# An antibody Fv against the EIIA domain of a β-glucoside transporter

An arginine projects from a short helix in the PTS EIIA type-1 domain of the beta-glucoside-specific EIIBCA component of *Dickeya chrysanthemi*. Aspartates lie close to it in sequence, and the rest of the site includes a largely hydrophobic stretch of strands bearing a histidine. All structures and binding outcomes described here are computed, and none has been measured.

Target sequence: DRTFASGVMGKGIAIRPTQGRLYAPVDGTVASLFKTHHAIGLASRGGAEVLIHVGIDTVRLDGRYFTPHVRVGDVVRQGDLLLEFDGPAIEAAGYDLTTPIVITN

Starting Fv: VH: EVQLVQSGAEVKKPGESLKISCKGSGYNFALSTIGWVRQMPGKGLEWMGIIYLVISYKRYSPSFQGQVTISADKSITTAYLQWSSLKASDTAMYYCARAGSWLSETYYDLWGQGTLVTVSS VL: DIVMTQTPLSSPVTLGQPASISCRSSQSKPRGGVPIKVSWLQQRPGQPPRLLIYENSNRFSGVPDRFSGSGAGTDFTLKISRVEAEDVGVYYCMQTTLYPWTFGGGTKVEIK

A model of the two together, with the target as the first chain:
């Protein structure tokens, strides 16, 4: 649902999701899933480490409004569903849904 | 070796512009956040605002919205606090601080040494 | 805005004795029912602040175990079990749960 900018370390884009679903932007393997399910890391087939963080400061929700659909170690393809989240509820709680997608290596 | 180093003390007159800096080293600056905190002489700490560096996302305290500009240059691992027209009431110590991992917890775990700004006629 | 109120304003303490600092938030569950979480900072004379405690009770790396934090809801406490000369300074609580982030007014700890 979006294209990563090419580059190294700290390069990224931000999206504003409208549908409460986060899909894999690339093929790869789930390398990390935060306990609070607001952020997920992928190791892409090309070697890039991609971190997707739903919203700003949303770790503070302690997992409220997030539902994972994958686990660490799962192989995913571009377009596979990673996470669901209740966008309206998150915004009502005072959090911005701006979602960084960052290459970390 | 992980540190924030701020620019040196400034003595300015009302109406002058000023841009002070906060340079981070020893960690991945672009994946972090930088906040700015004011401490007027003999007073407590006041949160001014924060920048999330990877996407240049900013939030200001309402008390400082429109009074200062927070910015950064990731290529030289430096955050900035800037005034277009200083007032005598801007005389204070200004700290930059890193909020821990922007991914998991937000608390200020690393602080710069401070930049004293004196604004007088 | 969430107001953080610290007491006492000043805490003169005999060396080796305990100190207790209180911080109260104006709200326990701002928007969406997310509980307030507090950090505690120490500012020694002439120095920048440094982190002691995060998320109410977690001691930051390198902070002596005589510092402890507790609390929930609206009431939060920093304790120093045995005050040492190097503990002189001003202590601040801070909330980072909801923008704008806010500090308590500070508590000065001094040796009497």
């Amino acid at each position: 649902d979006r294209t990563f900018a090419s580059g190294v370390m700290g390069k990224g884009i931000a999206i504003r999701p409208t549908q409460g679903r986060l899909y894999a932007p690339v093929d790869g393997t789930v390398a990390s899933l935060f306990k609070t399910h607001h952020a997920i890391g992928l190791a892409s087939r090309g070697g890039a480490e991609v971190l997707i963080h739903v919203g700003i400061d949303t770790v503070r929700l302690d997992g409220r409004y997030f539902t994972p659909h994958v686990r660490v170690g799962d192989v995913v393809r571009q377009g596979d569903l990673l996470l669901e989240f209740d966008g309206p509820a998150i915004e009502a709680a005072g959090y911005d849904l701006t979602t960084p997608i960052v290459i970390t290596n | 070796e992980v540190q924030l180093v701020q620019s040196g003390a400034e003595v300015k007159k009302p109406g002058e512009s000023l841009k002070i800096s906060c340079k981070g080293s020893g960690y991945n600056f672009a994946l972090s956040t930088i906040g700015w905190v004011r401490q007027m002489p003999g007073k407590g700490l006041e949160w001014m605002g924060i920048i999330y560096l990877v996407i240049s996302y900013k939030r200001y305290s309402p008390s400082f919205q429109g009074q200062v500009t927070i910015s950064a240059d990731k290529s030289i691992t430096t955050a900035y606090l800037q005034w277009s027209s200083l007032k005598a009431s801007d005389t204070a110590m200004y700290y930059c601080a890193r909020a821990g991992s922007w991914l998991s917890e937000t608390y200020y775990d690393l602080w710069g040494q401070g930049t004293l700004v004196t604004v007088s006629s | 805005d969430i107001v953080m109120t610290q007491t006492p304003l000043s805490s003169p303490v005999t060396l080796g004795q305990p100190a207790s600092i209180s911080c109260r938030s104006s709200q326990s569950k701002p928007r969406g029912g997310v509980p307030i979480k507090v950090s505690w900072l120490q500012q020694r004379p002439g120095q920048p602040p440094r982190l002691l405690i995060y998320e109410n009770s977690n001691r930051f790396s390198g902070v002596p175990d005589r510092f402890s934090g507790s609390g929930a809801g609206t009431d939060f406490t920093l304790k120093i079990s045995r005050v040492e000369a190097e503990d002189v300074g001003v202590y601040y609580c801070m909330q980072t749960t909801l923008y704008p982030w806010t500090f308590g007014g500070g508590t000065k700890v001094e040796i009497k």

Numbering is sequential along each chain. Binder residues carry the prefix VH or VL, and unprefixed residues belong to the target. Each candidate is compared with its parent, the best design so far.

## 1. VH Y57K/S104M with VL T97E

In the parent, VH Y57 lies against I56 and hydrogen-bonds to D96, VH S104 grazes V59, and the VL T97 backbone bonds to Y95. Predicted affinity is far lower after these edits, and the Fv cannot be placed reliably. Losing the tyrosine's contacts may contribute, but no edit is isolated.

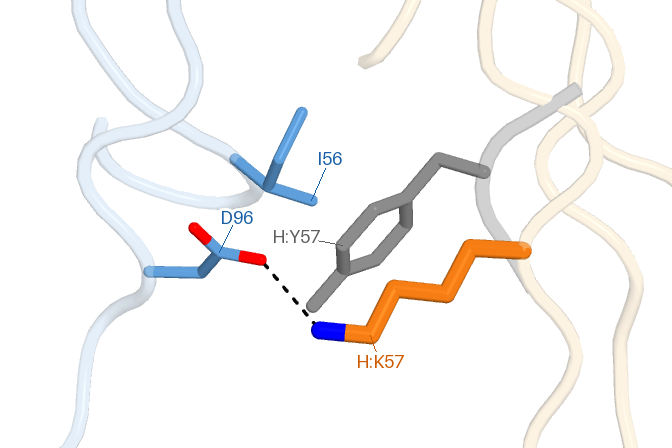
VH Y57K beside target I56 and D96, with the old side chain gray, the new one orange and target residues blue. Only one of the repeated predictions is pictured each time, with dashes for its possible hydrogen bonds; the text goes by what most predictions agree on, which may be fewer bonds.

## 2. VH V54N with VL T96D/L98D

VH V54 rests on V102, the VL T96 backbone bonds to R60, and VL L98 brushes A93 and G94. Predicted binding is essentially unchanged, so the parent stays. VL D96 adds a salt bridge to R60, while VH N54 only skims the target and VL D98 finds no steady partner. The pose shifts, and losses elsewhere may offset the new bridge.

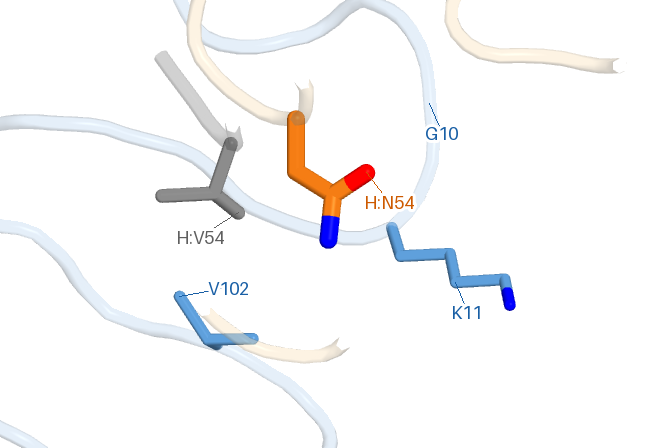
VH V54N with target G10, K11 and V102.

## 3. VH W102I

This CDR-H3 tryptophan covers the strand residues L51, H53, P100 and V102. With isoleucine, the modelled interface is about as good, and the edit is not kept. The smaller side chain retains all but V102 in a shifted pose, where VH K74 reaches M9 and perhaps compensates.

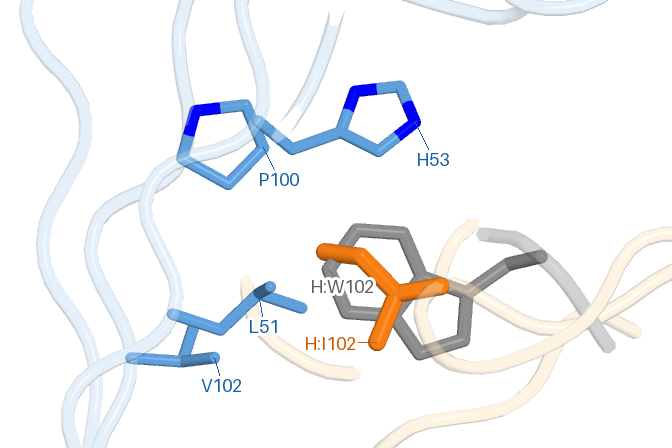
VH W102I against target L51, H53, P100 and V102.

## 4. VH Y52G/Y57M with VL W101H

Both CDR-H2 tyrosines contact I56, with VH Y52 hydrogen-bonding to D57 and VH Y57 to D96, while VL W101 leans on R60. The modelled interface deteriorates sharply, leaving no dependable pose. Replacing three large aromatics at once probably removes too much packing.

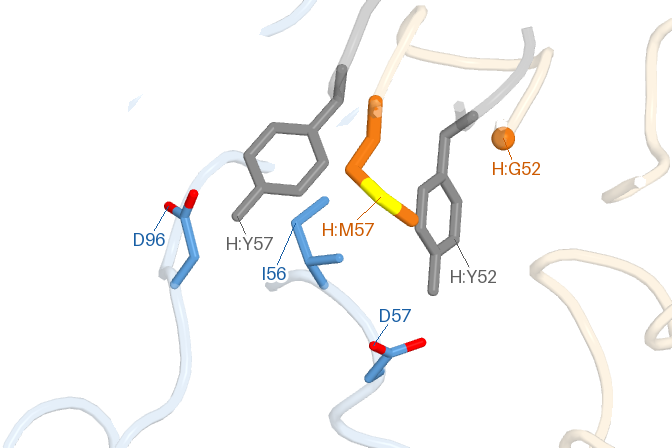
VH Y52G/Y57M near target I56, D57 and D96.

## 5. VH I55H with VL R31W

VH I55 sits on P100, and VL R31 on the helical A93. The candidate is predicted to bind far more weakly. Its placement is too uncertain to assign contacts. Histidine may suit the nonpolar proline poorly, or tryptophan may crowd the helix.

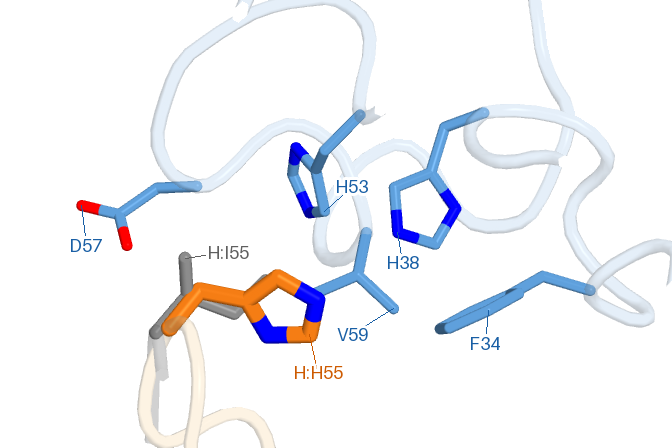
VH I55H, with the old binder laid onto the new pose, near target F34, H38, H53, D57 and V59.

## 6. VL V34E/K37A/Y99K

VL V34 contacts L61, VL K37 forms a salt bridge with D62, and VL Y99 both touches and hydrogen-bonds to D57. A large predicted loss follows, with no settled binding mode. Adding an acid and removing a lysine near D62 could be repulsive, although the edits cannot be separated.

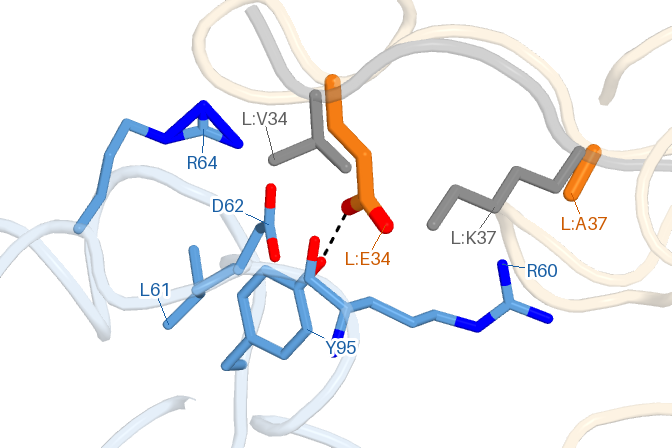
VL V34E/K37A among target R60, L61, D62, R64 and Y95.

## 7. VH W102F/L103I

VH W102 covers the strand patch, while VH L103 meets F34, L51 and H53 and bonds to H38 through its backbone. Predicted affinity holds level, and the parent is retained. The new pair keeps the same packing partners, and a backbone bond from VH F102 to H53 appears as the one to H38 disappears. This surface seems to accept different hydrophobic shapes.

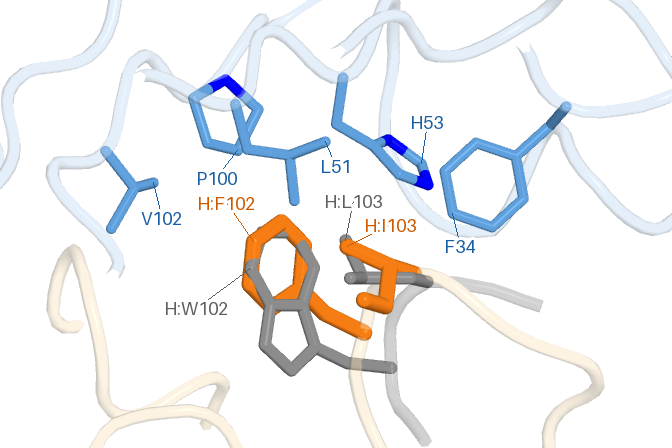
VH W102F/L103I against target F34, L51, H53, P100 and V102.

## 8. VL L98F

The CDR-L3 leucine makes only glancing contact with A93 and G94. Phenylalanine is predicted to boost binding, and this candidate becomes the parent. The ring settles against A93, probably because its greater reach closes a gap above the small alanine side chain.

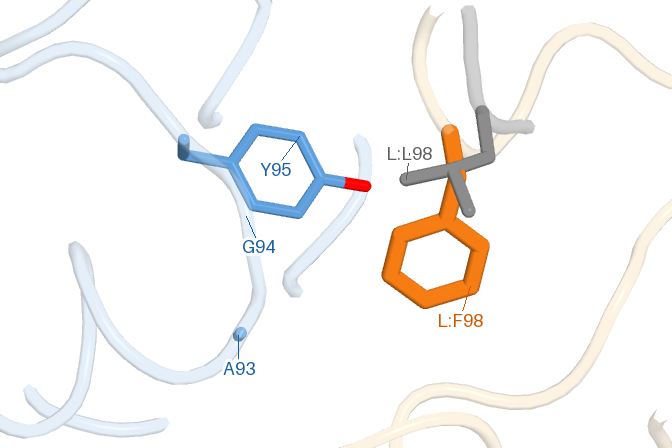
VL L98F beside target A93, G94 and Y95.

## 9. VH Y52L

VH Y52 lies across I56 and D57 and hydrogen-bonds to the latter. Leucine makes little difference to predicted binding and is not adopted. It only grazes I56, but VH I55 gains I13, and VH S56 and VH K74 reach V8. The hydrogen bond appears dispensable when a sizeable nonpolar residue remains and other contacts adjust.

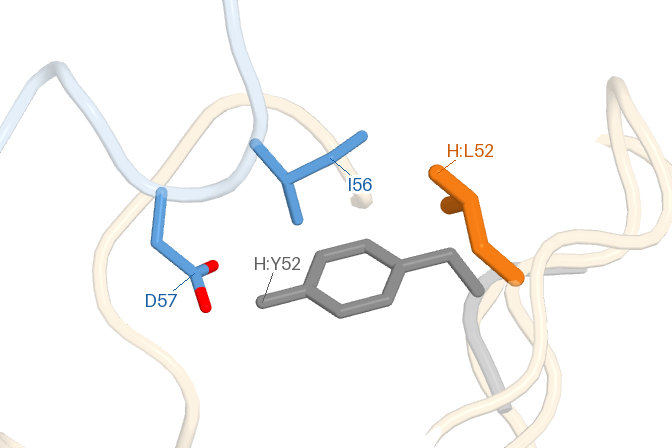
VH Y52L beside target I56 and D57.

## 10. VH E105S with VL R31P

In the current parent, VH E105 brushes R60 and VL R31 skims A92 and A93. There is neither a predicted gain nor a loss, so the parent stands. VH S105 hydrogen-bonds to D57 and R60 through both backbone and side chain, while VL P31 stays peripheral. The pose shifts, however, and VH W102 leaves H53 and P100, which may cancel the benefit.

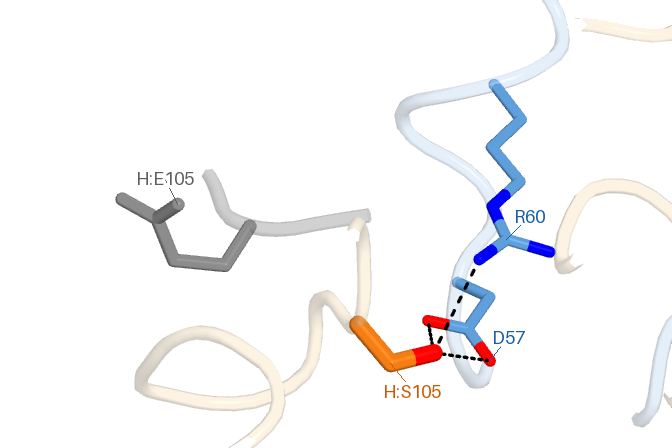
VH E105S, with the old binder laid onto the new pose, near target D57 and R60.

## 11. VH I55V with VL G33W/V34D

VH I55 nestles against A14 and P100, VL G33 just reaches R64, and VL V34 lightly touches the surface around L61. These edits are predicted to diminish binding greatly, and no reliable pose emerges. Shortened packing, bulk in place of a flexible glycine and a charge beside L61 are all possible causes.

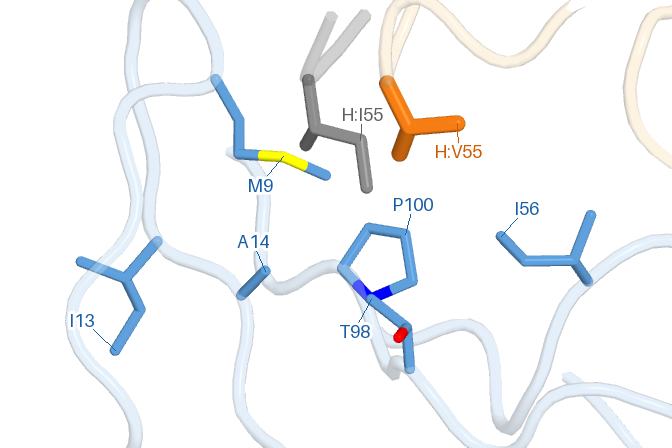
VH I55V among target M9, I13, A14, I56, T98 and P100.

## 12. VH Y52N

Asparagine replaces the tyrosine that contacts I56 and bonds to D57. Predicted affinity is much lower, and the complex has no well-defined arrangement. Since leucine is tolerated here, hydrophobic bulk beside I56 seems to matter more than the ability to form a hydrogen bond.

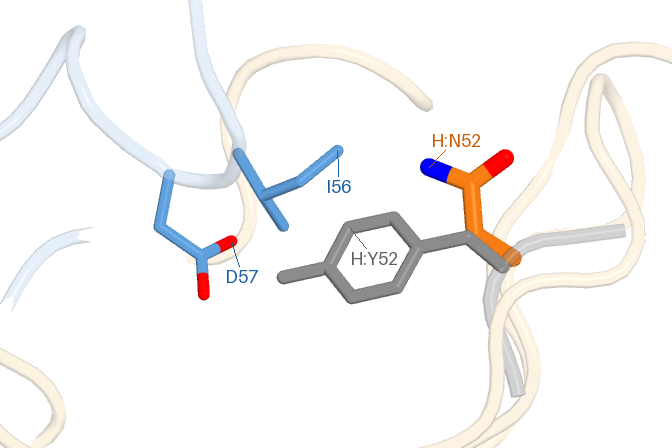
VH Y52N beside target I56 and D57.

## 13. VH Y52S with VL Y99N

Both tyrosines touch and hydrogen-bond to D57, and VH Y52 also meets I56. The result is a large predicted loss, again without a trustworthy pose. By analogy with candidate 12, a small polar residue at VH 52 could account for it, leaving the effect of VL Y99N unknown.

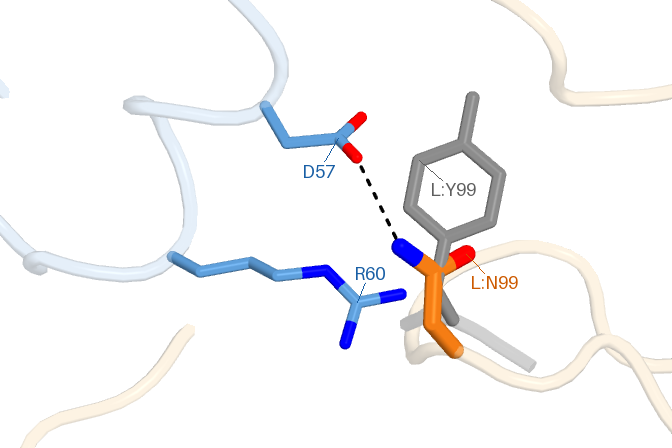
VL Y99N, with the old binder laid onto the new pose, near target D57 and R60.

## 14. VH S104D/T106L with VL T96D

VH S104 grazes V59, VH T106 rests on R60, and the VL T96 backbone bonds to the same arginine. The modelled interface improves, and all three edits pass into the new parent.

VH D104 now lies against F34 and V59, VH L106 spans D57, V59 and R60, and VL D96 adds a salt bridge to R60. The arginine also pairs with VL E55 and contacts VL K37 and VL T97, though it loses VL W101. Enclosing its aliphatic stem while matching its charge plausibly explains the gain. The VL D96 bridge brings no net benefit in candidate 2, so it cannot be credited alone.

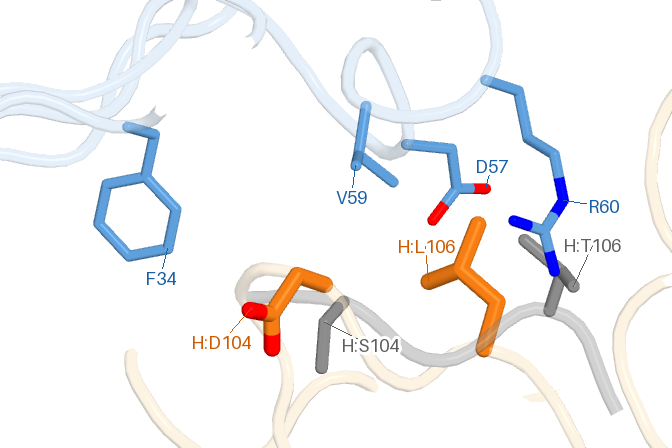
VH S104D/T106L against target F34, D57, V59 and R60.

## 15. VH W102N

The tryptophan still covers L51, H53, P100 and V102. The candidate is predicted to bind about as tightly as the parent, which remains in place. VH N102 has no lasting contact, and the shifted pose takes VH L103 off F34 and L51. VH L31 moves onto V102 and T104, possibly substituting for the lost packing.

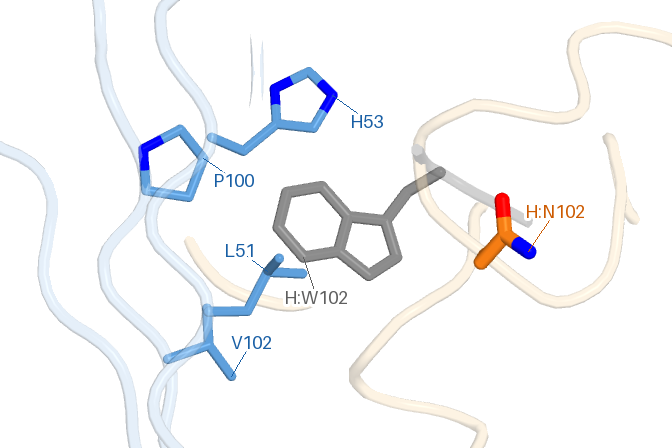
VH W102N with target L51, H53, P100 and V102.

## 16. VH W102T with VL R31Q

The same tryptophan is edited alongside VL R31, which in this parent lies against A93 and G94. Predicted affinity scarcely moves, and neither edit is kept. VH T102 makes no steady contact, and VL Q31 only brushes A93. The pose again shifts to bring VH L31 onto V102 and T104, suggesting an alternative way to cover the strands.

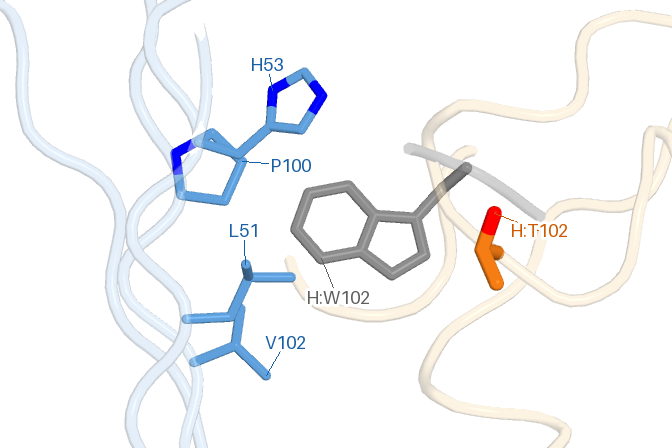
VH W102T with target L51, H53, P100 and V102.

## 17. VH L103T with VL Y99N

VH L103 contacts F34, L51 and H53, with backbone bonds to H38 and H53, while VL Y99 touches and hydrogen-bonds to D57. The candidate is predicted to bind far more tightly, and both edits are carried forward.

VH T103 gives up L51 but keeps the other contacts, and VL N99 leaves D57 to graze G94. VH R59 now forms a salt bridge with D57, while VL D96 loses its backbone bond to R60. Removing the tyrosine may open D57 to a charged partner, although neither edit is tested alone. The presence of VL Y99N here also points to VH Y52S as the likelier liability in candidate 13.

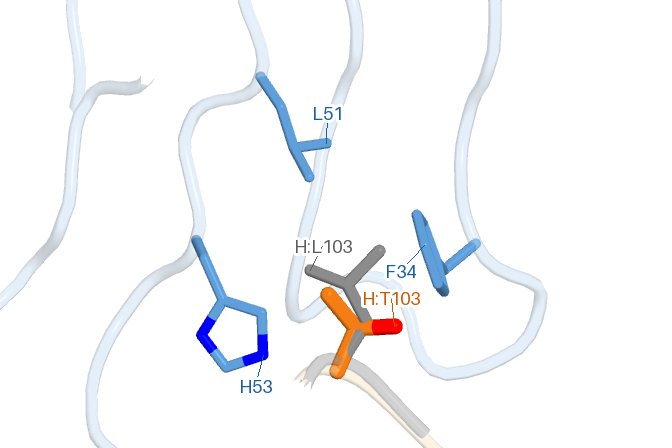
VH L103T against target F34, L51 and H53.

## The resulting design and what the predictions favor

Candidate 17 is the best design overall. It carries VH L103T/S104D/T106L and VL T96D/L98F/Y99N, its interface is modelled with confidence, and its predicted affinity is far higher than that of the starting Fv.

Final Fv: VH: EVQLVQSGAEVKKPGESLKISCKGSGYNFALSTIGWVRQMPGKGLEWMGIIYLVISYKRYSPSFQGQVTISADKSITTAYLQWSSLKASDTAMYYCARAGSWTDELYYDLWGQGTLVTVSS VL: DIVMTQTPLSSPVTLGQPASISCRSSQSKPRGGVPIKVSWLQQRPGQPPRLLIYENSNRFSGVPDRFSGSGAGTDFTLKISRVEAEDVGVYYCMQDTFNPWTFGGGTKVEIK

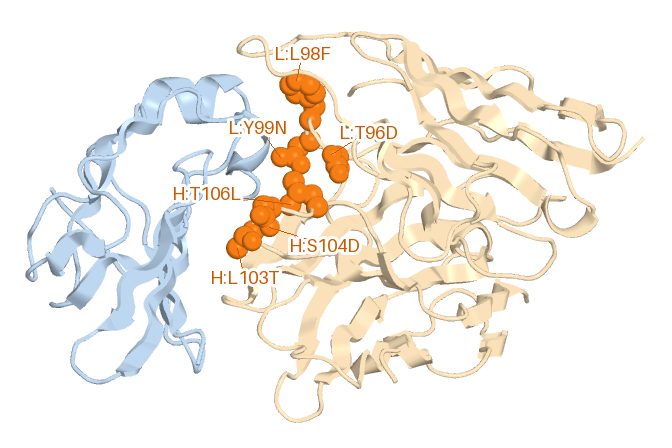
The final complex, with the target pale blue, the binder pale orange and side chains that differ from the start shown as orange spheres.

The predictions favor a binder that surrounds R60 and pairs with D57. Acids at VL 55 and VL 96 meet the arginine's charge, leucine at VH 106 packs alongside it, and VH D104 covers the neighboring V59 and F34. D57 takes VH R59 as its partner in a design with smaller polar residues at VL 99 and VH 103, the latter bonding to H38 and H53 through its backbone. These features are supported as combinations, whereas phenylalanine at VL 98, against A93, gives a predicted gain by itself.

Beside I56, the models favor a bulky residue with a nonpolar surface at VH 52, either tyrosine or leucine, and disfavor small polar ones. VH I55, VH Y57 and VL V34 are prudently kept, and acids at VL 34 avoided, although the large predicted losses there all involve several edits. VH 102 is permissive: despite the tryptophan's broad contact with the strands, aromatic, aliphatic and polar replacements all leave predicted binding about the same.